A protein surface made mostly of loops, with aromatic rings set among polar groups, poses a double chemical problem. A binder has to cover the rings closely enough to displace water, while replacing the hydrogen bonds lost by any polar atoms it buries. The surface in question belongs to a bacterial peptidase C51 domain-containing protein, and the binder is a nanobody (VHH).

Target sequence: MSQPYIKVLNRTDPNRCNCVKYARSKVSSLPYGLWTLWSKKRSINSQKPKKYSVAIMNVGFWGHVGFVKKVGSNHLTIREANYKSCTITERHDTAKALKIIGYYAK

Starting nanobody: EVQLQESGGGLVQAGGSLRLSCAASGSGFRSKDIGWYRQAPGKQREVVAVIISGGSTYYVDSVKGRFTISRDNAKNTVYLQMNSLKPEDTAVYYCNVVPRSPEAPSEWGKGTLVTVSS

Predicted starting complex, target first:
Amino acid sequence: MSQPYIKVLNRTDPNRCNCVKYARSKVSSLPYGLWTLWSKKRSINSQKPKKYSVAIMNVGFWGHVGFVKKVGSNHLTIREANYKSCTITERHDTAKALKIIGYYAK
Amino acid sequence: EVQLQESGGGLVQAGGSLRLSCAASGSGFRSKDIGWYRQAPGKQREVVAVIISGGSTYYVDSVKGRFTISRDNAKNTVYLQMNSLKPEDTAVYYCNVVPRSPEAPSEWGKGTLVTVSS
């Protein structure tokens, strides 16, 4: 069983302070207008994790999004901006622990 | 550092109104996004309304059209006008900053109790 982790990937990405802009830089079809948790929820079109999709997370009023880099049997690897303030991080954990409520898959 | 204090709660009959106040002290109030949150017994604390530093407002669906959040920068105060109150609005209400990152606020006041009787 793989262990959960978080690591900082870089502090130089031009989108490092905005989770939606970073996710869109990886998945260009991600809709615009994703300001709040509620607007991010409207972008959900799948409940199944998919490599190279966008995960929508129920975290605070604004919500959060991340780019799904890998899909394992019980764990996902996501890359995201601004989970740690103005950095790109990679997290590896269960969908439940990451607070994922759905995905946007192209 | 801004410090916030809630007031204005009380007992009110269904259909009634209350106005909550969130008074700020310290520095930096004008640059902060401020939210009202509530916590009913046995439930998680939830955001109810947010006013950003530029004045735009956001509401959860269950209070849209009934609650109005506003700010008075001269008085360093944010208000929550609550109209058409329902028993399900009964909760302790808190104000706090609304950070732009996923990190939650770390400090909370005592809140102000709103009880809506049927």

Nothing here is measured in a laboratory: the structures are predicted, and each effect is judged from a computed assessment of the interface. Residues are numbered sequentially along each chain, not by an antibody scheme. Each round mutates the baseline, meaning the best design so far, and is compared with it.

Round 1 makes Y58H/V98L/R100L, one mutation in the nanobody's CDR2 loop and two in CDR3. The starting design cannot be placed reliably on the target, so the old residues have no known partners. Predicted affinity is lower. The variant has no dependable position either, and the effects of a smaller ring, a longer aliphatic chain and a lost charge cannot be separated.

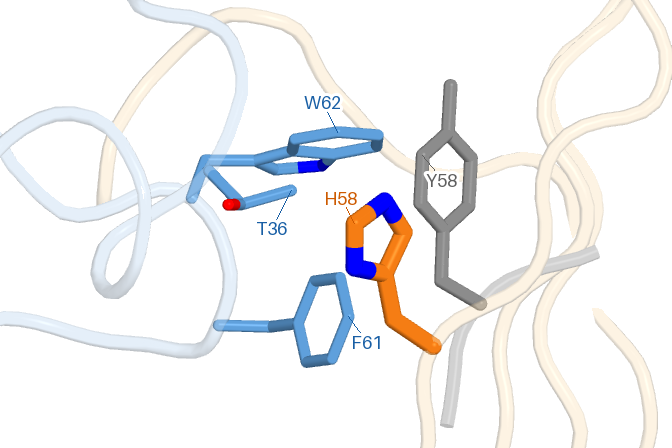
Y58H is shown with target T36, F61 and W62, with the old side chain gray, the new one orange and target residues blue. Each close-up shows one of several predicted models, with close polar atoms joined by dashes; the text follows the consensus of the predictions, so the two can differ.

Round 2 tries Y58F/P105K, removing a hydroxyl in CDR2 and exchanging a rigid CDR3 proline for a flexible lysine, again with no established contacts to lose. The pair lowers predicted affinity. How the mutant sits remains uncertain, so contacts offer no explanation.

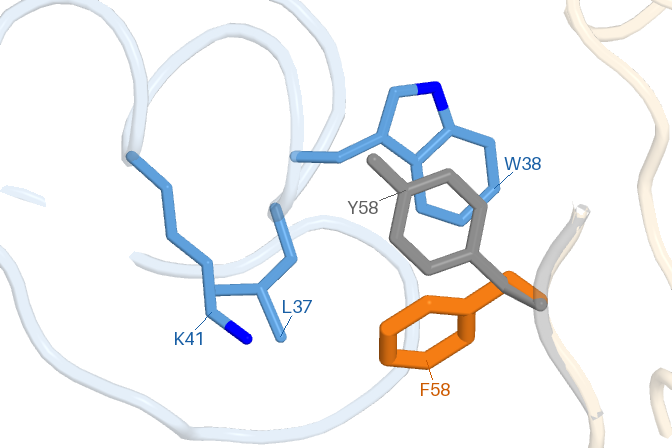
Y58F appears near target L37, W38 and K41, with the old binder laid onto the new pose.

In round 3, I52V/Y59R shortens one CDR2 side chain and replaces the ring of another with a positive charge. Predicted affinity falls below the baseline's, and no trustworthy interface emerges to show why.

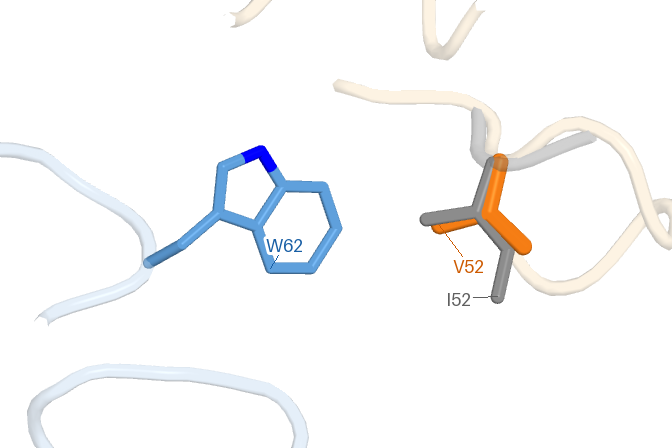
I52V is drawn beside target W62, with the old binder superimposed on the new pose.

Round 4 stays in CDR2 with V50I/Y58L, which adds a carbon at one position and makes the other aliphatic. The result is lower predicted affinity, with the binding geometry still unresolved.

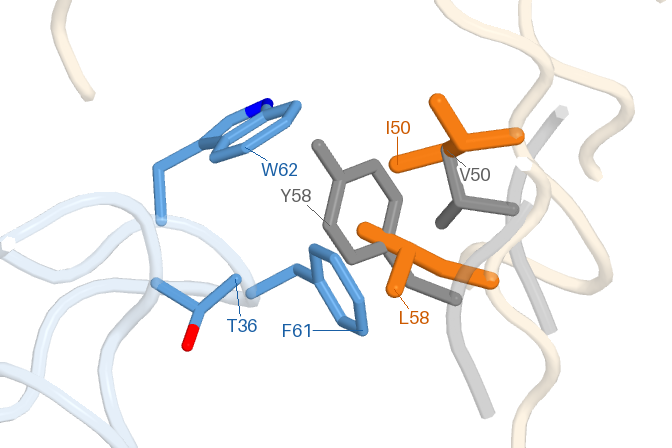
Y58L and V50I are shown with target T36, F61 and W62.

Round 5 uses G54S/S56I to give a CDR2 glycine a side chain and turn a nearby serine into a branched hydrophobe. This variant also has lower predicted affinity. Losing glycine can strain a turn, but without a reliable complex that is only a guess.

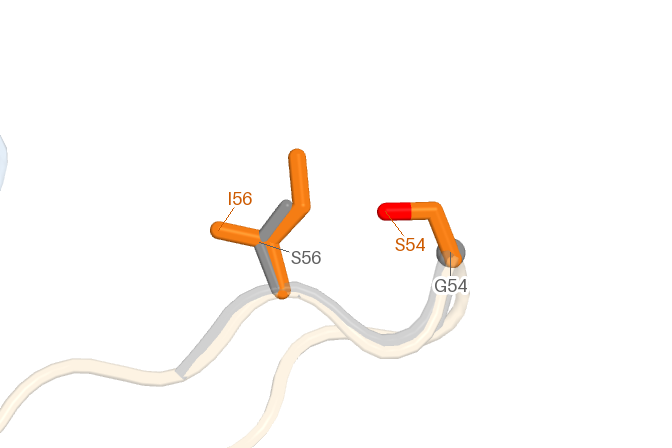
G54S and S56I are shown with the old binder laid onto the new pose and no target residue close enough to draw.

Round 6 reaches into all three CDRs with D33N/Y58F/S101I, neutralizing an acid and removing two hydroxyls whose partners are unknown. Predicted affinity drops, and there are no credible new contacts to interpret.

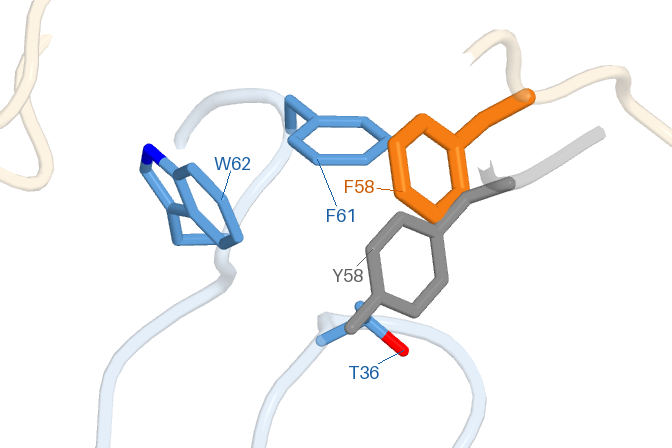
Y58F is seen alongside target T36, F61 and W62.

For round 7, V50P/P99R/R100L puts a proline at the start of CDR2, takes one out of CDR3 and effectively shifts an arginine back by one place. Affinity is predicted to be lower. Moving prolines may disturb the backbone, although the placement is too doubtful to tell.

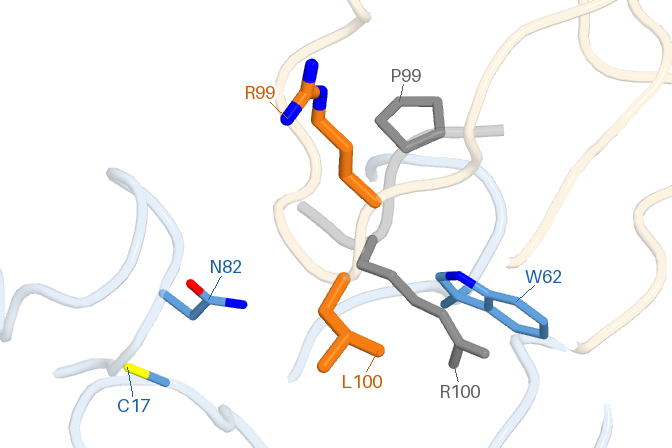
R100L and P99R are shown with target C17, W62 and N82.

Round 8 applies R100K/S101H to CDR3, keeping a positive charge while enlarging its neighbor. The mutant comes out with lower predicted affinity and no settled position to explain it. The starting sequence is still the baseline.

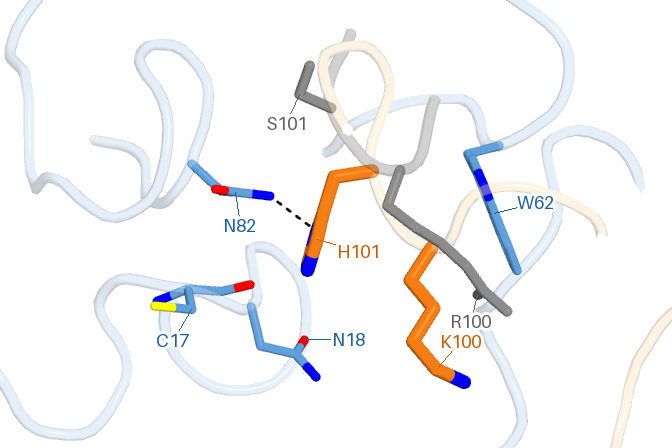
S101H and R100K appear with target C17, N18, W62 and N82.

Round 9 introduces E103A/P105K, removing an acid and a proline from CDR3, neither with assignable contacts. Predicted affinity is higher, and both mutations enter the baseline. The nanobody now takes a defined position, in which A103 lies against target Y83 and K84 and forms a backbone-to-backbone hydrogen bond with Y83. Binder K105 has no consistent partner.

A small alanine plausibly lets the two main chains approach without burying a charge. Since P105K was also in the unsuccessful pair of round 2, E103A is the tempting explanation, but neither mutation is tested alone, and losing proline could help reshape the loop.

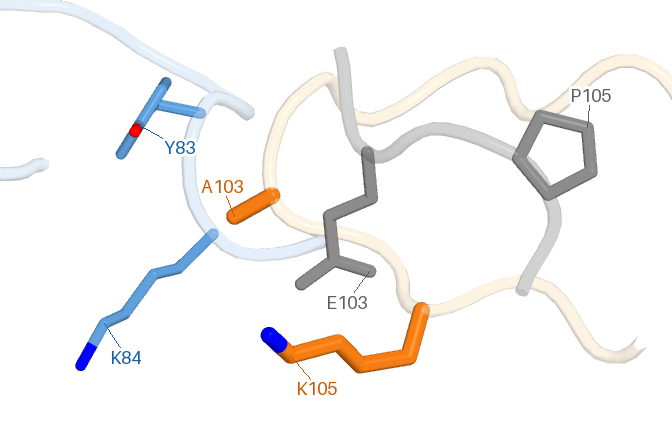
E103A and P105K are shown with target Y83 and K84.

Round 10 changes the adjacent CDR3 residues with S101D/P102A. In the baseline, S101 hydrogen-bonds to the backbone of target N82, Y83 and S85 and rests against S85, while P102 nestles among target V59, H64 and Y83. Predicted affinity is far lower, and the defined binding mode disappears. Aspartate normally cannot donate a hydrogen bond as serine does, and alanine lacks proline's rigidity and packing surface, so either change could be responsible.

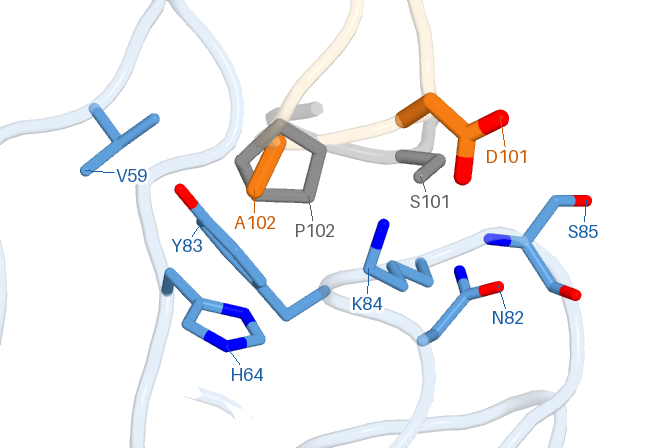
P102A and S101D are drawn among target V59, H64, N82, Y83, K84 and S85.

Round 11 returns to CDR2 with V50L/Y58T, altering two residues that both lean on target F61. A large fall in predicted affinity follows, and the variant can no longer be placed with confidence. Threonine probably covers less of F61 than an aromatic ring does, and leucine may fit poorly in the space valine occupies.

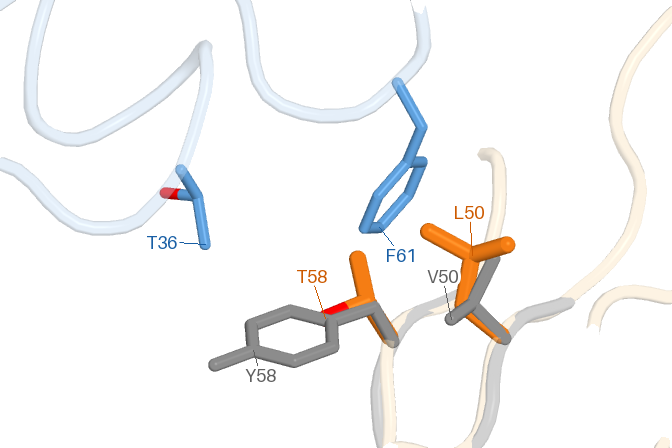
Y58T and V50L are shown near target T36 and F61, with the variant laid onto the earlier design's pose.

Round 12 combines D33Y/Y58R/A103Y. Beforehand, D33 in CDR1 touches target W62, Y58 meets target F61, and A103 holds its backbone bond to target Y83 while contacting Y83 and K84. Predicted affinity is much lower, with no reliable new contacts. A tyrosine may be too bulky where the main chains meet, though crowding near W62 or putting a charge beside F61 could also contribute.

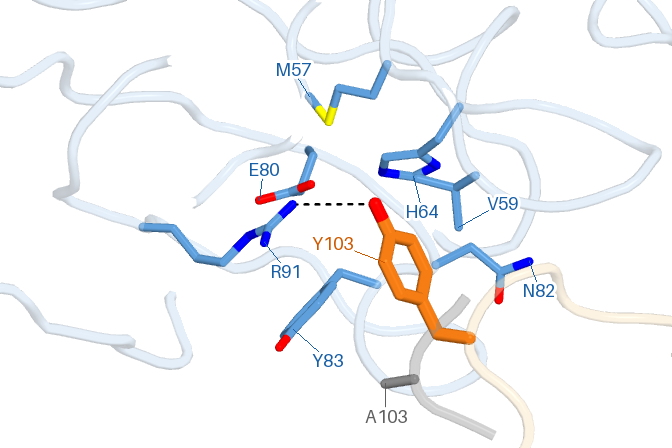
A103Y is shown with target residues including V59, H64, N82 and Y83.

In round 13 the mutations are V50T/S101L/P102T. They replace the valine on target F61, the serine bonded to the target backbone, and the proline against target V59, H64 and Y83. Predicted affinity drops steeply, and the complex becomes uncertain. A likely reason is mismatched polarity, since two nonpolar packing residues gain hydroxyls while a hydrogen-bonding residue loses its own.

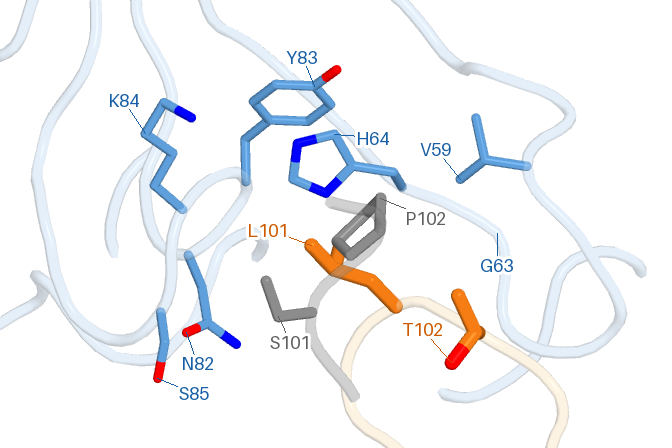
S101L and P102T appear with target residues including V59, H64, N82, Y83 and S85.

Round 14 tests Y58D/A103L, exchanging the ring that contacts target F61 and the alanine that lies along target Y83 and K84. The variant is far below the baseline in predicted affinity and lacks a convincing orientation. As in round 12, position 58 becomes charged while position 103 grows. Both are plausible liabilities, but these rounds cannot tell them apart.

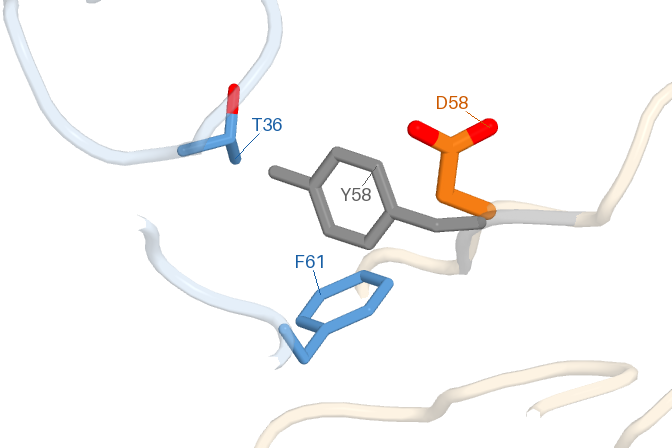
Y58D is drawn near target T36 and F61, with the variant superimposed on the earlier design's pose.

Round 15 brings together S56I/Y58F in CDR2, where S56 has no persistent target contact and Y58 rests on target F61. Predicted affinity rises, and the pair is carried forward. I56 still finds no steady partner, but F58 now contacts target W35, T36 and W62 as well as F61.

Without its hydroxyl, the ring may settle more easily into this largely aromatic patch, although an indirect contribution from I56 cannot be excluded. Both mutations appeared earlier in variants with lower predicted affinity, Y58F in rounds 2 and 6 and S56I in round 5. Any benefit therefore seems to depend on context, perhaps on CDR3 already holding the nanobody in place.

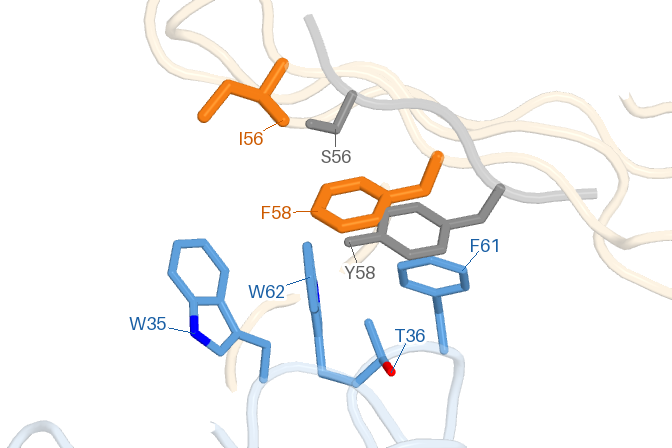
Y58F and S56I are shown with target W35, T36, F61 and W62.

Round 16 makes D33S/P102L. In this baseline D33 only grazes target W62, whereas P102 remains seated against target V59, H64 and Y83. Predicted affinity is sharply lower, and confidence in the placement is lost. The proline is the stronger suspect, because alanine, threonine and leucine there have all accompanied large losses, though always alongside other mutations.

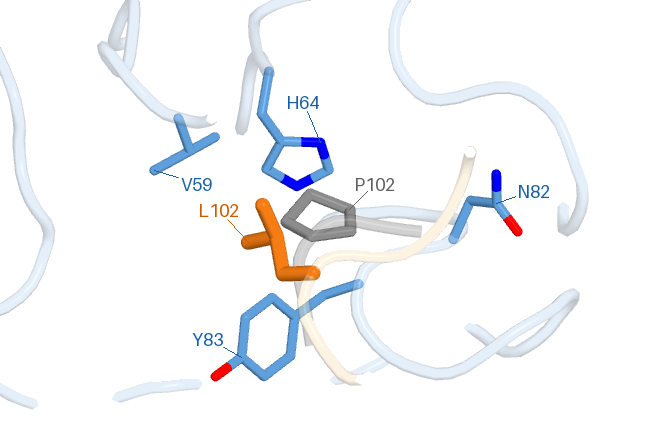
P102L is seen with target V59, H64, N82 and Y83.

Round 17 applies I52T/V98A/S106Q. I52 in CDR2 contacts target W62, V98 in CDR3 contacts target F61 and W62, and S106, also in CDR3, has no regular partner. Predicted affinity is far higher, making this the new baseline. T52 keeps the contact with W62, A98 gives up valine's packing and hydrogen-bonds to W62 through its own backbone, and Q106 makes no lasting contact.

Trimming two side chains may let the tryptophan come close enough to reach the binder's main chain. That would fit the loss seen when round 1 included the larger V98L, but no single mutation here can be given the credit.

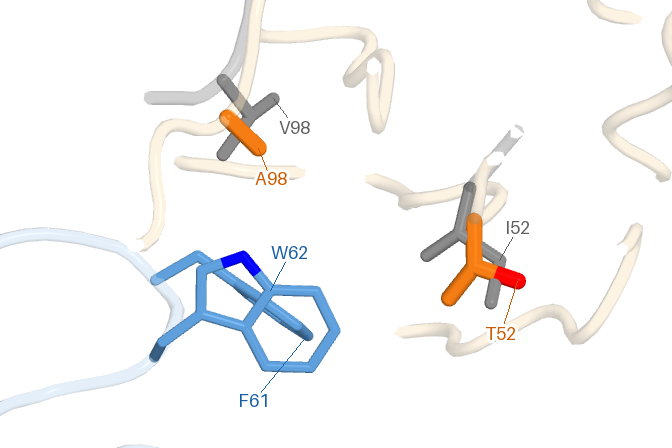
V98A and I52T are shown with target F61 and W62.

The best design overall is the product of round 17, carrying I52T/S56I/Y58F/V98A/E103A/P105K/Q106 in place of the original residues, the last of these from S106Q. Its predicted affinity is far higher than that of the start, and its interface is modelled with confidence.

Final nanobody: EVQLQESGGGLVQAGGSLRLSCAASGSGFRSKDIGWYRQAPGKQREVVAVITSGGITFYVDSVKGRFTISRDNAKNTVYLQMNSLKPEDTAVYYCNVAPRSPAAKQEWGKGTLVTVSS

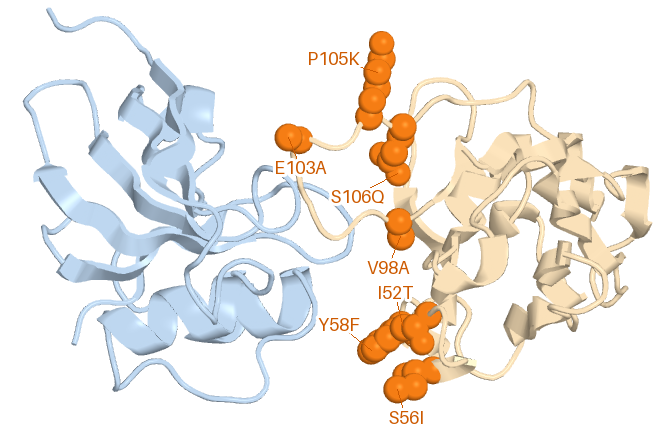
The whole final complex is shown with the target pale blue, the binder pale orange and the side chains that differ from the start as orange spheres.

The predictions favor a binder that engages two neighboring parts of this target. The first is the aromatic patch around target F61 and W62. Binder V47, a framework residue, meets F61, and binder V50 touches both rings, while F58 extends the coverage to target W35 and T36. Binder D33, T52 and R100 surround W62, and the backbone of A98 hydrogen-bonds to it. The preferred combination is a nonpolar ring at 58, valine at 50 and compact side chains at 52 and 98.

The second is the target loop from N82 to S85, together with V59 and H64. Here the predictions favor serine at binder position 101, which in the final design hydrogen-bonds to N82, proline at 102 to fit against V59, H64 and Y83, and alanine at 103, where the backbones pair. Binder positions 56, 105 and 106 make no steady contact, so their value is unclear.

The changes to avoid, all inferred from combined mutations, are replacing the binder's S101 or P102, adding bulk at 103, and putting a charged or small polar residue at 58. No variant that alters D33 or V50 improves predicted affinity either. On this surface, the predictions favor one well-placed ring and small residues that let the main chain get close.